User: A tryptophan just after a pair of lysines marks the site on this target, a bacterial phage tail collar domain-containing protein.

Target sequence: MMVIDEDLEILLGAIYLFPYPFVPKKWLICDGRSLPTAQYEPLFSLLGNTYGGDGKTTFALPNLIGAEPHPNMKYCIAYSGIFPQRP

Starting antibody Fv: VH: QVKLQQSGAEFVKAGASVKLSCKTSGYDFDLQIMHWVKQSPGQGLEWIGEIQAEYSYANYNQKFKGKATLTVDKSSSTAYMHLNSLTSEDSAVYYCTSQVGYSISWGQGTTVTVSS VL: DIELTQSPLSLPVSLGDQASISCTSSQSLLSRFGETDLHWYLQKPGQSPKLLIYTVSKRASGVPDRFSGSGSGTDFTLKISRVEAADLGIYFCSQDSYRPVTFGGGTKLEIK

This is the structural model for those sequences.
């Protein structure tokens, strides 16, 4: 009795909690760091400068450092993925 | 854009080791994923491996495990590749690349020539 | 390992011609991110490869719009609408969706 699993899809800008000693491909730690807009254009289109940056050449990630339930875990945001549908 | 400056050409004897360097500038080194690529004379490109600079986490092409070791030095924004037990088959141009998001930049290459 | 097969191996052209280069993957490059990390590079003699197209169809910074990429799944194409002398060299496709990263064997774009 096996149900065919649907493919797991990653939404652009999704935030997951990871327990790994590395950051998976296509993810960044939510540490509030500044990113160049040109190299992360899809993520910038969703976040704008909501979490900082000048909103032209730079923008910032959410800062979730210290909110983790365990010190070895990291909140990470996907900079690639399926665009979330707006209501 | 990240700028990459690779170390100079190496002329070494078979059985020796070499450590190649790739100094980066232009962006935060911790955002970079450094890749290394081999190009043999008259042949295509082979991916050796990658290292995530922030965590010094390396992932290797199985063909190069035991041959290559990737490291980084955050204080100098430099990636390194150590090649051991060199043979004539290791004579090639070795490139480093930096990946930041959707941007990929290549260094100028380092020629390694292994003599018997 | 995912194999990338390029065709043709050599593509002689006259300046001003349209050129088309194929890259076929041994398996689908579609990922759970909804993206395909299929890239195109140009390597001129004595130089390192330079990124032209990333994620199938997006032009890298400074790349003229006469370069276009298309395809999905396993079949991908690079087109040059009007070949210029600066476009001559060896073109490689590369996939970065799965490890190990792999490269096509190359296509030499050269004058007839």
């Amino acid at each position: 009795m096996m149900v065919i699993d649907e493919d797991l899809e990653i939404l652009l800008g999704a935030i997951y909690l990871f327990p790994y000693p590395f950051v998976p491909k296509k993810w960044l730690i939510c540490d509030g760091r500044s990113l160049p807009t040109a190299q992360y254009e899809p993520l910038f289109s969703l976040l704008g400068n909501t979490y900082g940056g000048d909103g032209k050449t730079t923008f910032a990630l959410p800062n979730l450092i210290g909110a983790e339930p365990h010190p070895n875990m990291k909140y990470c945001i996907a900079y690639s993925g399926i665009f979330p549908q707006r209501p | 854009q990240v700028k990459l400056q690779q170390s100079g050409a190496e002329f070494v004897k078979a059985g020796a080791s070499v450590k190649l360097s790739c100094k980066t500038s232009g962006y935060d080194f911790d955002l970079q994923i450094m890749h290394w690529v081999k190009q043999s004379p008259g042949q295509g490109l082979e991916w050796i491996g990658e290292i995530q600079a922030e965590y010094s986490y390396a992932n290797y092409n199985q063909k190069f495990k035991g041959k290559a070791t990737l490291t980084v030095d955050k204080s100098s924004s430099t990636a390194y590749m150590h090649l051991n037990s060199l043979t004539s088959e290791d004579s090639a141009v070795y490139y480093c690349t930096s990946q930041v998001g959707y941007s990929i930049s290549w260094g100028q290459g380092t020629t390694v020539t292994v003599s018997s | 390992d995912i194999e990338l097969t390029q065709s043709p191996l050599s593509l002689p052209v006259s300046l001003g011609d349209q050129a088309s280069i194929s890259c076929t993957s041994s398996q689908s490059l579609l990922s759970r991110f909804g993206e395909t990390d299929l890239h195109w590079y140009l390597q001129k003699p004595g130089q390192s490869p330079k990124l032209l197209i990333y994620t199938v169809s997006k032009r890298a910074s400074g790349v003229p719009d006469r370069f276009s990429g298309s395809g999905s799944g396993t079949d991908f194409t690079l087109k040059i609408s009007r070949v210029e002398a600066a476009d001559l060299g060896i073109y490689f496709c590369s996939q970065d969706s799965y490890r190990p990263v792999t490269f096509g064997g190359g296509t030499k774009l050269e004058i007839k």

How should I read the interface?

Expert: Every structure and binding effect here comes from computation, with nothing measured. Numbering is sequential along each chain. Antibody residues carry VH or VL, and all others are the target's. VH covers a surface including V23, R33 and Y40, while VL reaches I10, K25, K26 and that tryptophan, W27. Each design is compared with the baseline, the best so far.

User: Is the antibody predicted to bind better with VL R32→V?

Expert: No, about the same. The arginine in CDR-L1 lies against I10 and hydrogen-bonds to it backbone to backbone. Valine keeps that arrangement and adds L8, suggesting the positive charge is dispensable.

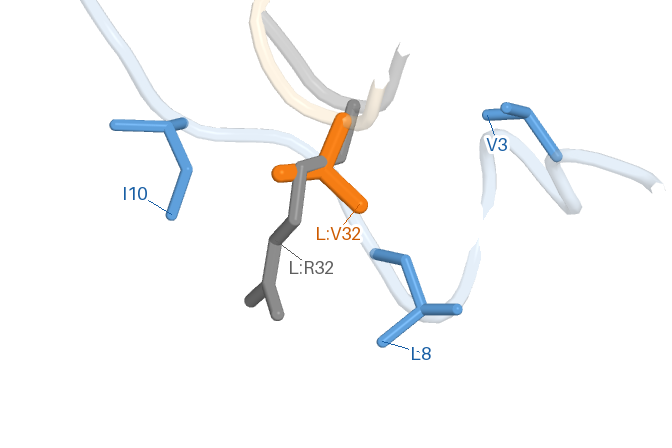
VL R32→V near target V3, L8 and I10, with the old side chain gray, the new one orange and target residues blue. Here and below, any dashes link polar atoms that lie close in one sampled model; the description keeps to bonds found in a majority of the models.

User: Does VH D30→Y push predicted affinity up or down?

Expert: Neither, it seems. The CDR-H1 aspartate only grazes R33. Tyrosine settles against it, but VH L31 loses its own contact with R33, so gain and loss may cancel.

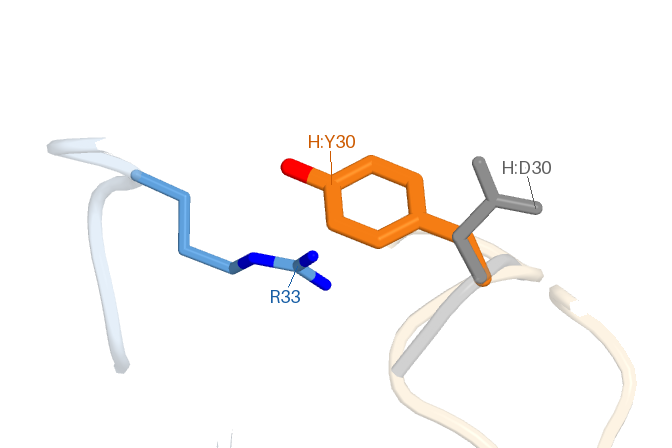
VH D30→Y beside target R33.

User: Before I order VL R99→L, is it expected to hurt binding?

Expert: No, it's essentially neutral. This CDR-L3 arginine rests against K25, positive beside positive. Leucine removes that repulsion but makes no lasting contact, and VL D37 loses its salt bridge to K25, perhaps offsetting any relief.

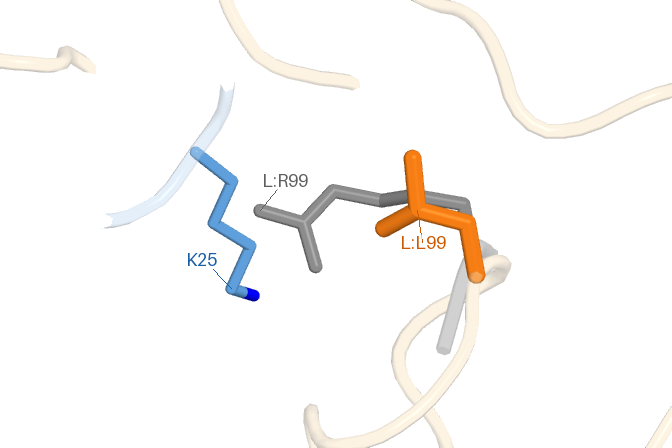
VL R99→L beside target K25.

User: Is the VH G101→E design modelled as stronger or weaker than the baseline?

Expert: Weaker. The CDR-H3 glycine hydrogen-bonds to Y40 through its backbone. Glutamate presses against Y40 and Y79 but gives up that bond. VH V100 also loses Q39, VH Y102 its backbone bond to Q39, and VH Y55 its contact with I29. A side chain here seems to displace the loop.

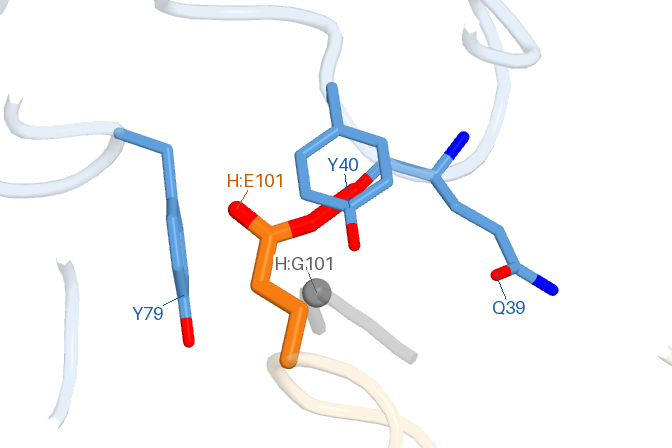
VH G101→E among target Q39, Y40 and Y79.

User: Suppose VH Y55→V were present. Would you expect a poorer binder?

Expert: No, a better one, and it becomes the baseline. The CDR-H2 tyrosine lies across V23 and I29, whereas valine merely brushes P21, F22 and K74. Nearby, though, VH Y57 gains contact with P21. The smaller side chain may let the loop sit more comfortably.

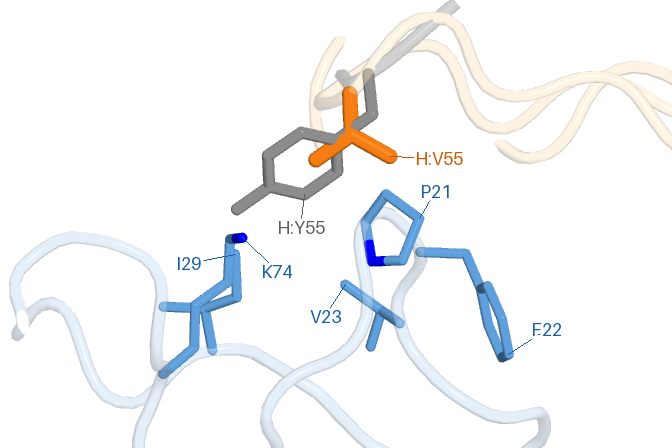
VH Y55→V near target P21, F22, V23, I29 and K74.

User: Does VL F33→H improve predicted binding?

Expert: No, it stays about level. The CDR-L1 phenylalanine nestles among I10, K26, W27, S80 and G81. Histidine keeps these except G81 and hydrogen-bonds to the S80 backbone, while VL R32 picks up L8. The polar bond may compensate for a smaller, less oily ring.

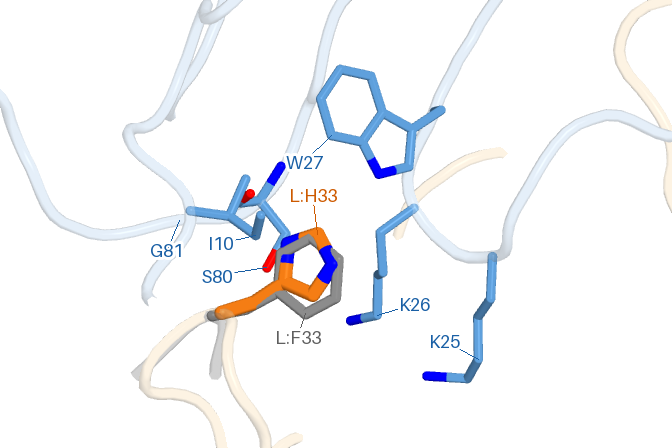
VL F33→H among target I10, K26, W27, S80 and G81.

User: Which way does VH Y102→G move computed affinity?

Expert: Down. This CDR-H3 tyrosine bonds backbone to backbone with Q39, lays its ring against P42 and Y79, and hydrogen-bonds to S80. Glycine keeps only a faint touch on Q39, and VH S103 loses Q39 too. The ring appears to anchor the loop.

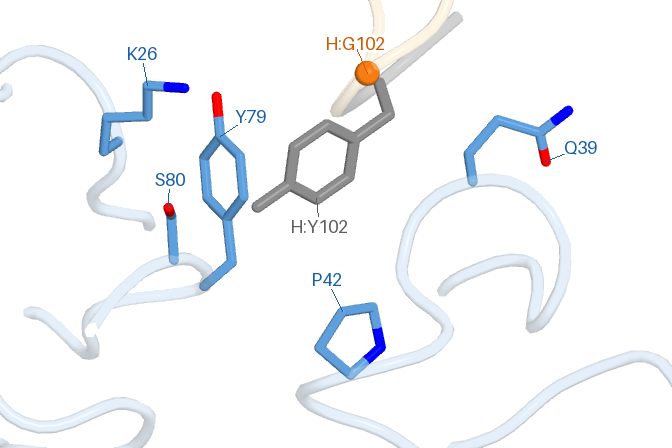
VH Y102→G near target Q39, P42, Y79 and S80.

User: Would ordering VL R32→I cost me binding, by the predictions?

Expert: No, it makes little difference. Like valine, isoleucine preserves the arginine's contact and backbone bond with I10 and adds L8. That bond needs no particular side chain, which probably explains the tolerance.

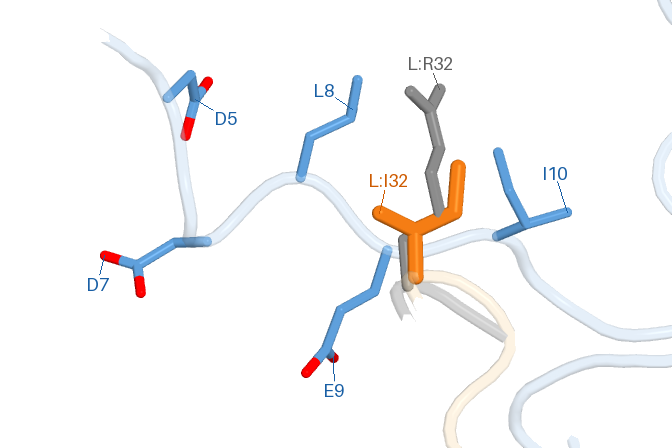
VL R32→I near target D7, L8 and I10.

User: Which describes VL D96→G, a stronger predicted binder or a weaker one?

Expert: A weaker one. Both residues hydrogen-bond to K25 through their backbone, so the contacts don't explain it. Glycine may loosen CDR-L3, or the negative charge may matter near the target's lysines.

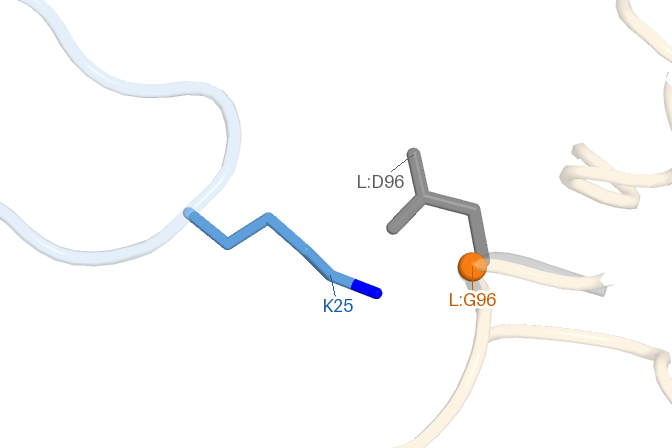
VL D96→G beside target K25.

User: With VH G101→N in place, would modelled binding be poorer?

Expert: Yes, poorer. Asparagine trades glycine's bond to Y40 for one to the Q39 backbone and leans on Y40 and Y79. VH Y102 gains a hydrogen bond to K26 but loses P42, Y79 and its backbone bond to Q39. Since charged and neutral replacements both disturb it, lack of room is the likely cause.

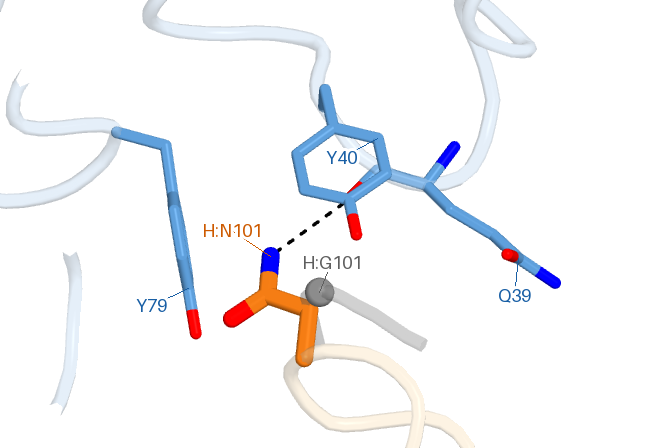
VH G101→N among target Q39, Y40 and Y79.

User: Is binding expected to be better with VL L30→I?

Expert: No, much the same. Neither side chain makes lasting contact with the target from this CDR-L1 position, and the two are chemically alike.

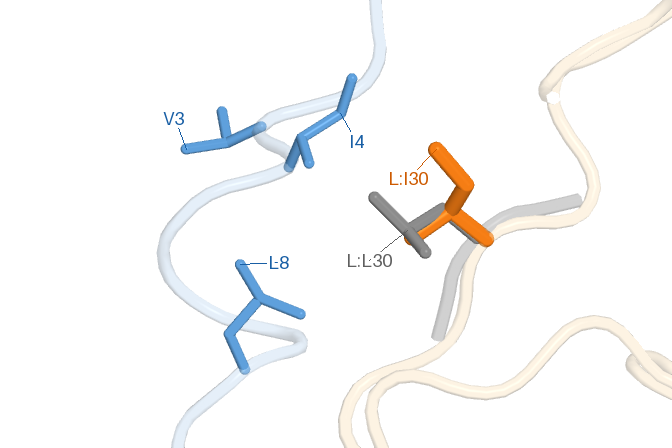
VL L30→I with target V3, I4 and L8.

User: What's your view of VH L31→E: predicted affinity up or down?

Expert: Down. The CDR-H1 leucine rests against R33 and L35. Glutamate still touches R33, but forms no salt bridge and loses L35, while VH Y27 loses contact with Q39. This spot seems to prefer a hydrophobic side chain, despite the neighboring arginine.

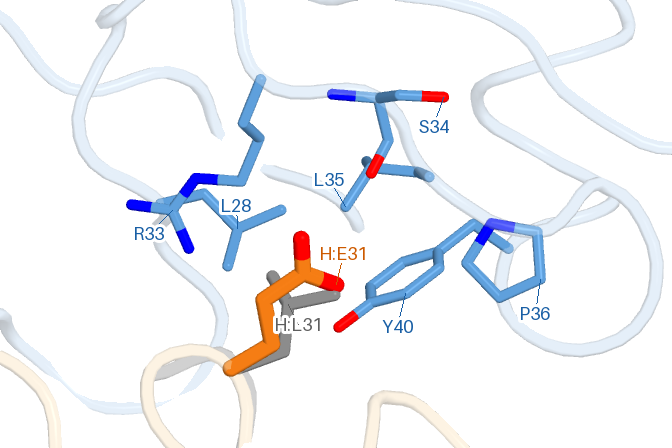
VH L31→E near target R33, L35, P36 and Y40.

User: Before VH E54→R goes on the order sheet, does it harm predicted binding?

Expert: No, it actually helps, and the baseline now carries it alongside VH V55. The CDR-H2 glutamate pairs with R33 but sits near the like-charged D31. Arginine reverses this, pairing with D31 while sitting near R33, and also lies against I29. VH D28 takes over the salt bridge to R33, and VH D30 moves against it too. Both target charges now have partners, plausibly explaining the gain.

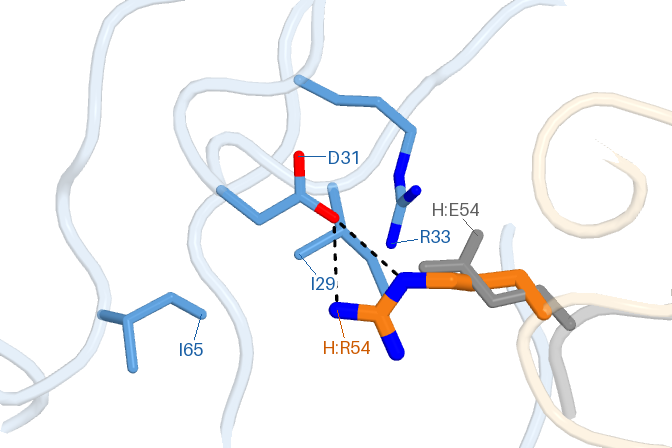
VH E54→R among target I29, D31, R33 and I65.

User: On this baseline, is VL F33→H predicted to be stronger or weaker?

Expert: Neither; it comes out equivalent again. Histidine fills phenylalanine's place beside W27, dropping G81 and bonding to the S80 backbone. Either ring seems to serve.

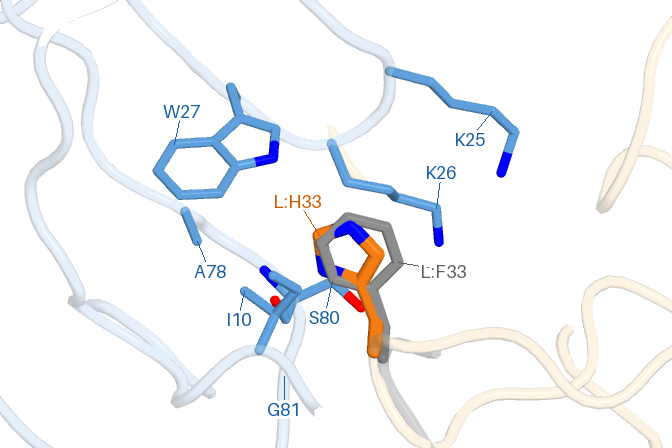
VL F33→H among target I10, K26, W27, S80 and G81.

User: Suppose the swap were VH L31→K. Would predicted binding be poorer?

Expert: Yes, far poorer. Leucine sits against R33 and L35, but with lysine no reliable bound arrangement emerges, so the new contacts are unknown. Either charge fares badly here, suggesting that hydrophobic contact matters, and lysine may also repel R33.

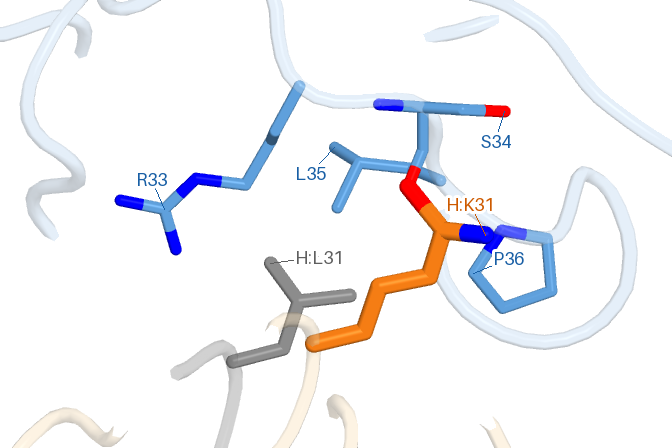
VH L31→K with target R33, S34, L35 and P36.

User: Does VH V100→I give better computed binding?

Expert: No, about the same. Both branched side chains rest against Q39 and Y40 from CDR-H3. The extra carbon fits but finds no new partner.

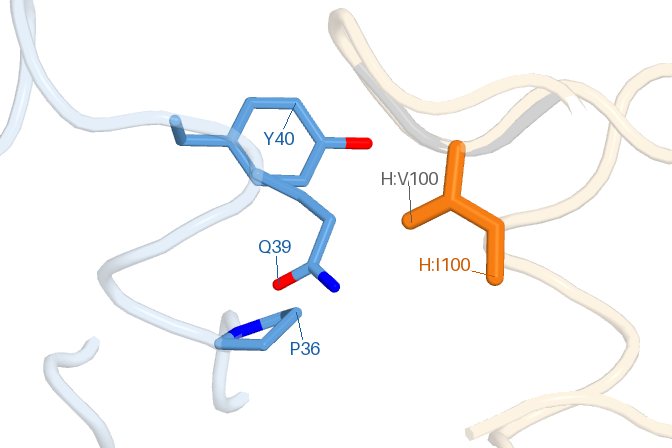
VH V100→I near target P36, Q39 and Y40.

User: Where does VH V55→F + VL E35→P + VL R99→I send predicted affinity?

Expert: Sharply down. VH F55 extends valine's V23 contact to I29 and K74, but VH Y57 loses P21. VL P35 forfeits glutamate's salt bridge to K26 and hydrogen bond to S80, only skimming S80 and G81. VL I99 no longer holds K25. Elsewhere VH Y27 loses Q39 and VL R32 gains D7. The lost polar bonds and restored bulk in CDR-H2 are both suspects, but no swap can be singled out.

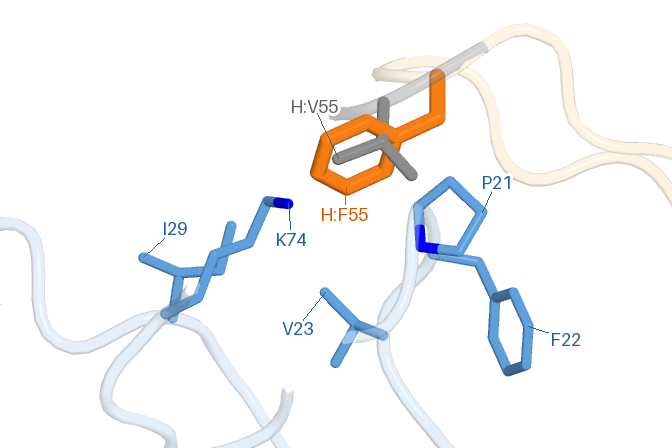
VH V55→F near target P21, F22, V23, I29 and K74.

User: If I order VH Y27→L + VL F33→H + VL R99→Y, should I expect binding to suffer?

Expert: No, it is predicted to improve, making this the baseline. In CDR-H1, VH L27 keeps P36 but gives up tyrosine's contact and hydrogen bond with Q39. VL H33 again trades G81 for a bond to the S80 backbone, and now also bonds backbone to backbone with I82. VL Y99 rests against K25 without arginine's positive charge, though VL D37 loses its salt bridge there. The histidine alone is neutral, so the gain presumably involves the other swaps or the combination.

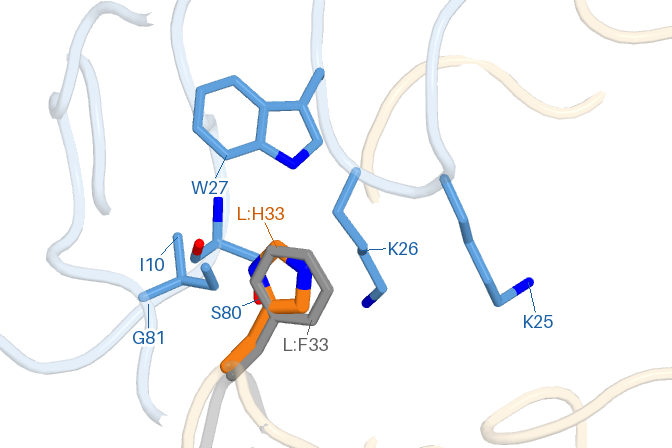
VL F33→H among target I10, K26, W27, S80 and G81.

User: Which design comes out best overall?

Expert: That one, carrying VH Y27→L + VH E54→R + VH Y55→V + VL F33→H + VL R99→Y. It is predicted to bind far better than the start, with a confidently modelled interface.

Its sequence: VH: QVKLQQSGAEFVKAGASVKLSCKTSGLDFDLQIMHWVKQSPGQGLEWIGEIQARVSYANYNQKFKGKATLTVDKSSSTAYMHLNSLTSEDSAVYYCTSQVGYSISWGQGTTVTVSS VL: DIELTQSPLSLPVSLGDQASISCTSSQSLLSRHGETDLHWYLQKPGQSPKLLIYTVSKRASGVPDRFSGSGSGTDFTLKISRVEAADLGIYFCSQDSYYPVTFGGGTKLEIK

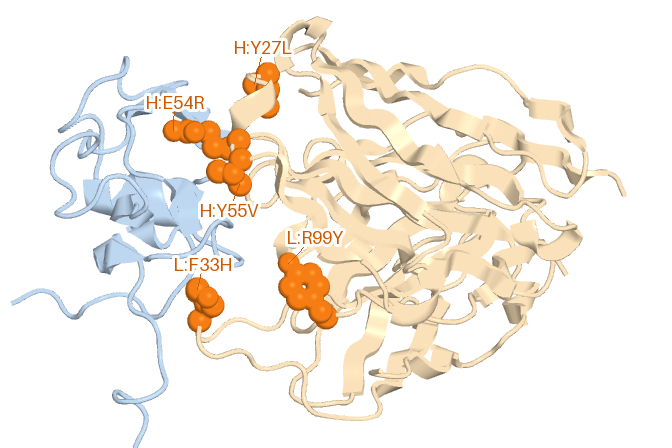
The whole final complex, with the target pale blue, the antibody pale orange and side chains that differ from the start as orange spheres.

User: So what does this target want from a binder?

Expert: The predictions favor a CDR-H3 that fits closely along Q39 and Y40, with glycine at VH 101 and a tyrosine at VH 102 reaching P42, Y79 and S80. VH 100 takes valine or isoleucine, and VH 31 favors hydrophobic leucine against R33 and L35. The target's D31 and R33 do best with a partner each: arginine at VH 54, and aspartates at VH 28 and VH 30. A small valine at VH 55 suits the surface around V23, with VH Y57 against P21 and F22.

Beside W27, the predictions accept phenylalanine or histidine at VL 33. The best design keeps acidic VL E35 and VL D37 facing K26, VL D96 by K25, and an uncharged tyrosine at VL 99. VL 32 tolerates valine or isoleucine, with its backbone still bonded to I10.

The predictions argue against a side chain at VH 101, glycine at VH 102 or VL 96, and either charge at VH 31. More tentatively, they discourage a bulky ring at VH 55 and proline at VL 35.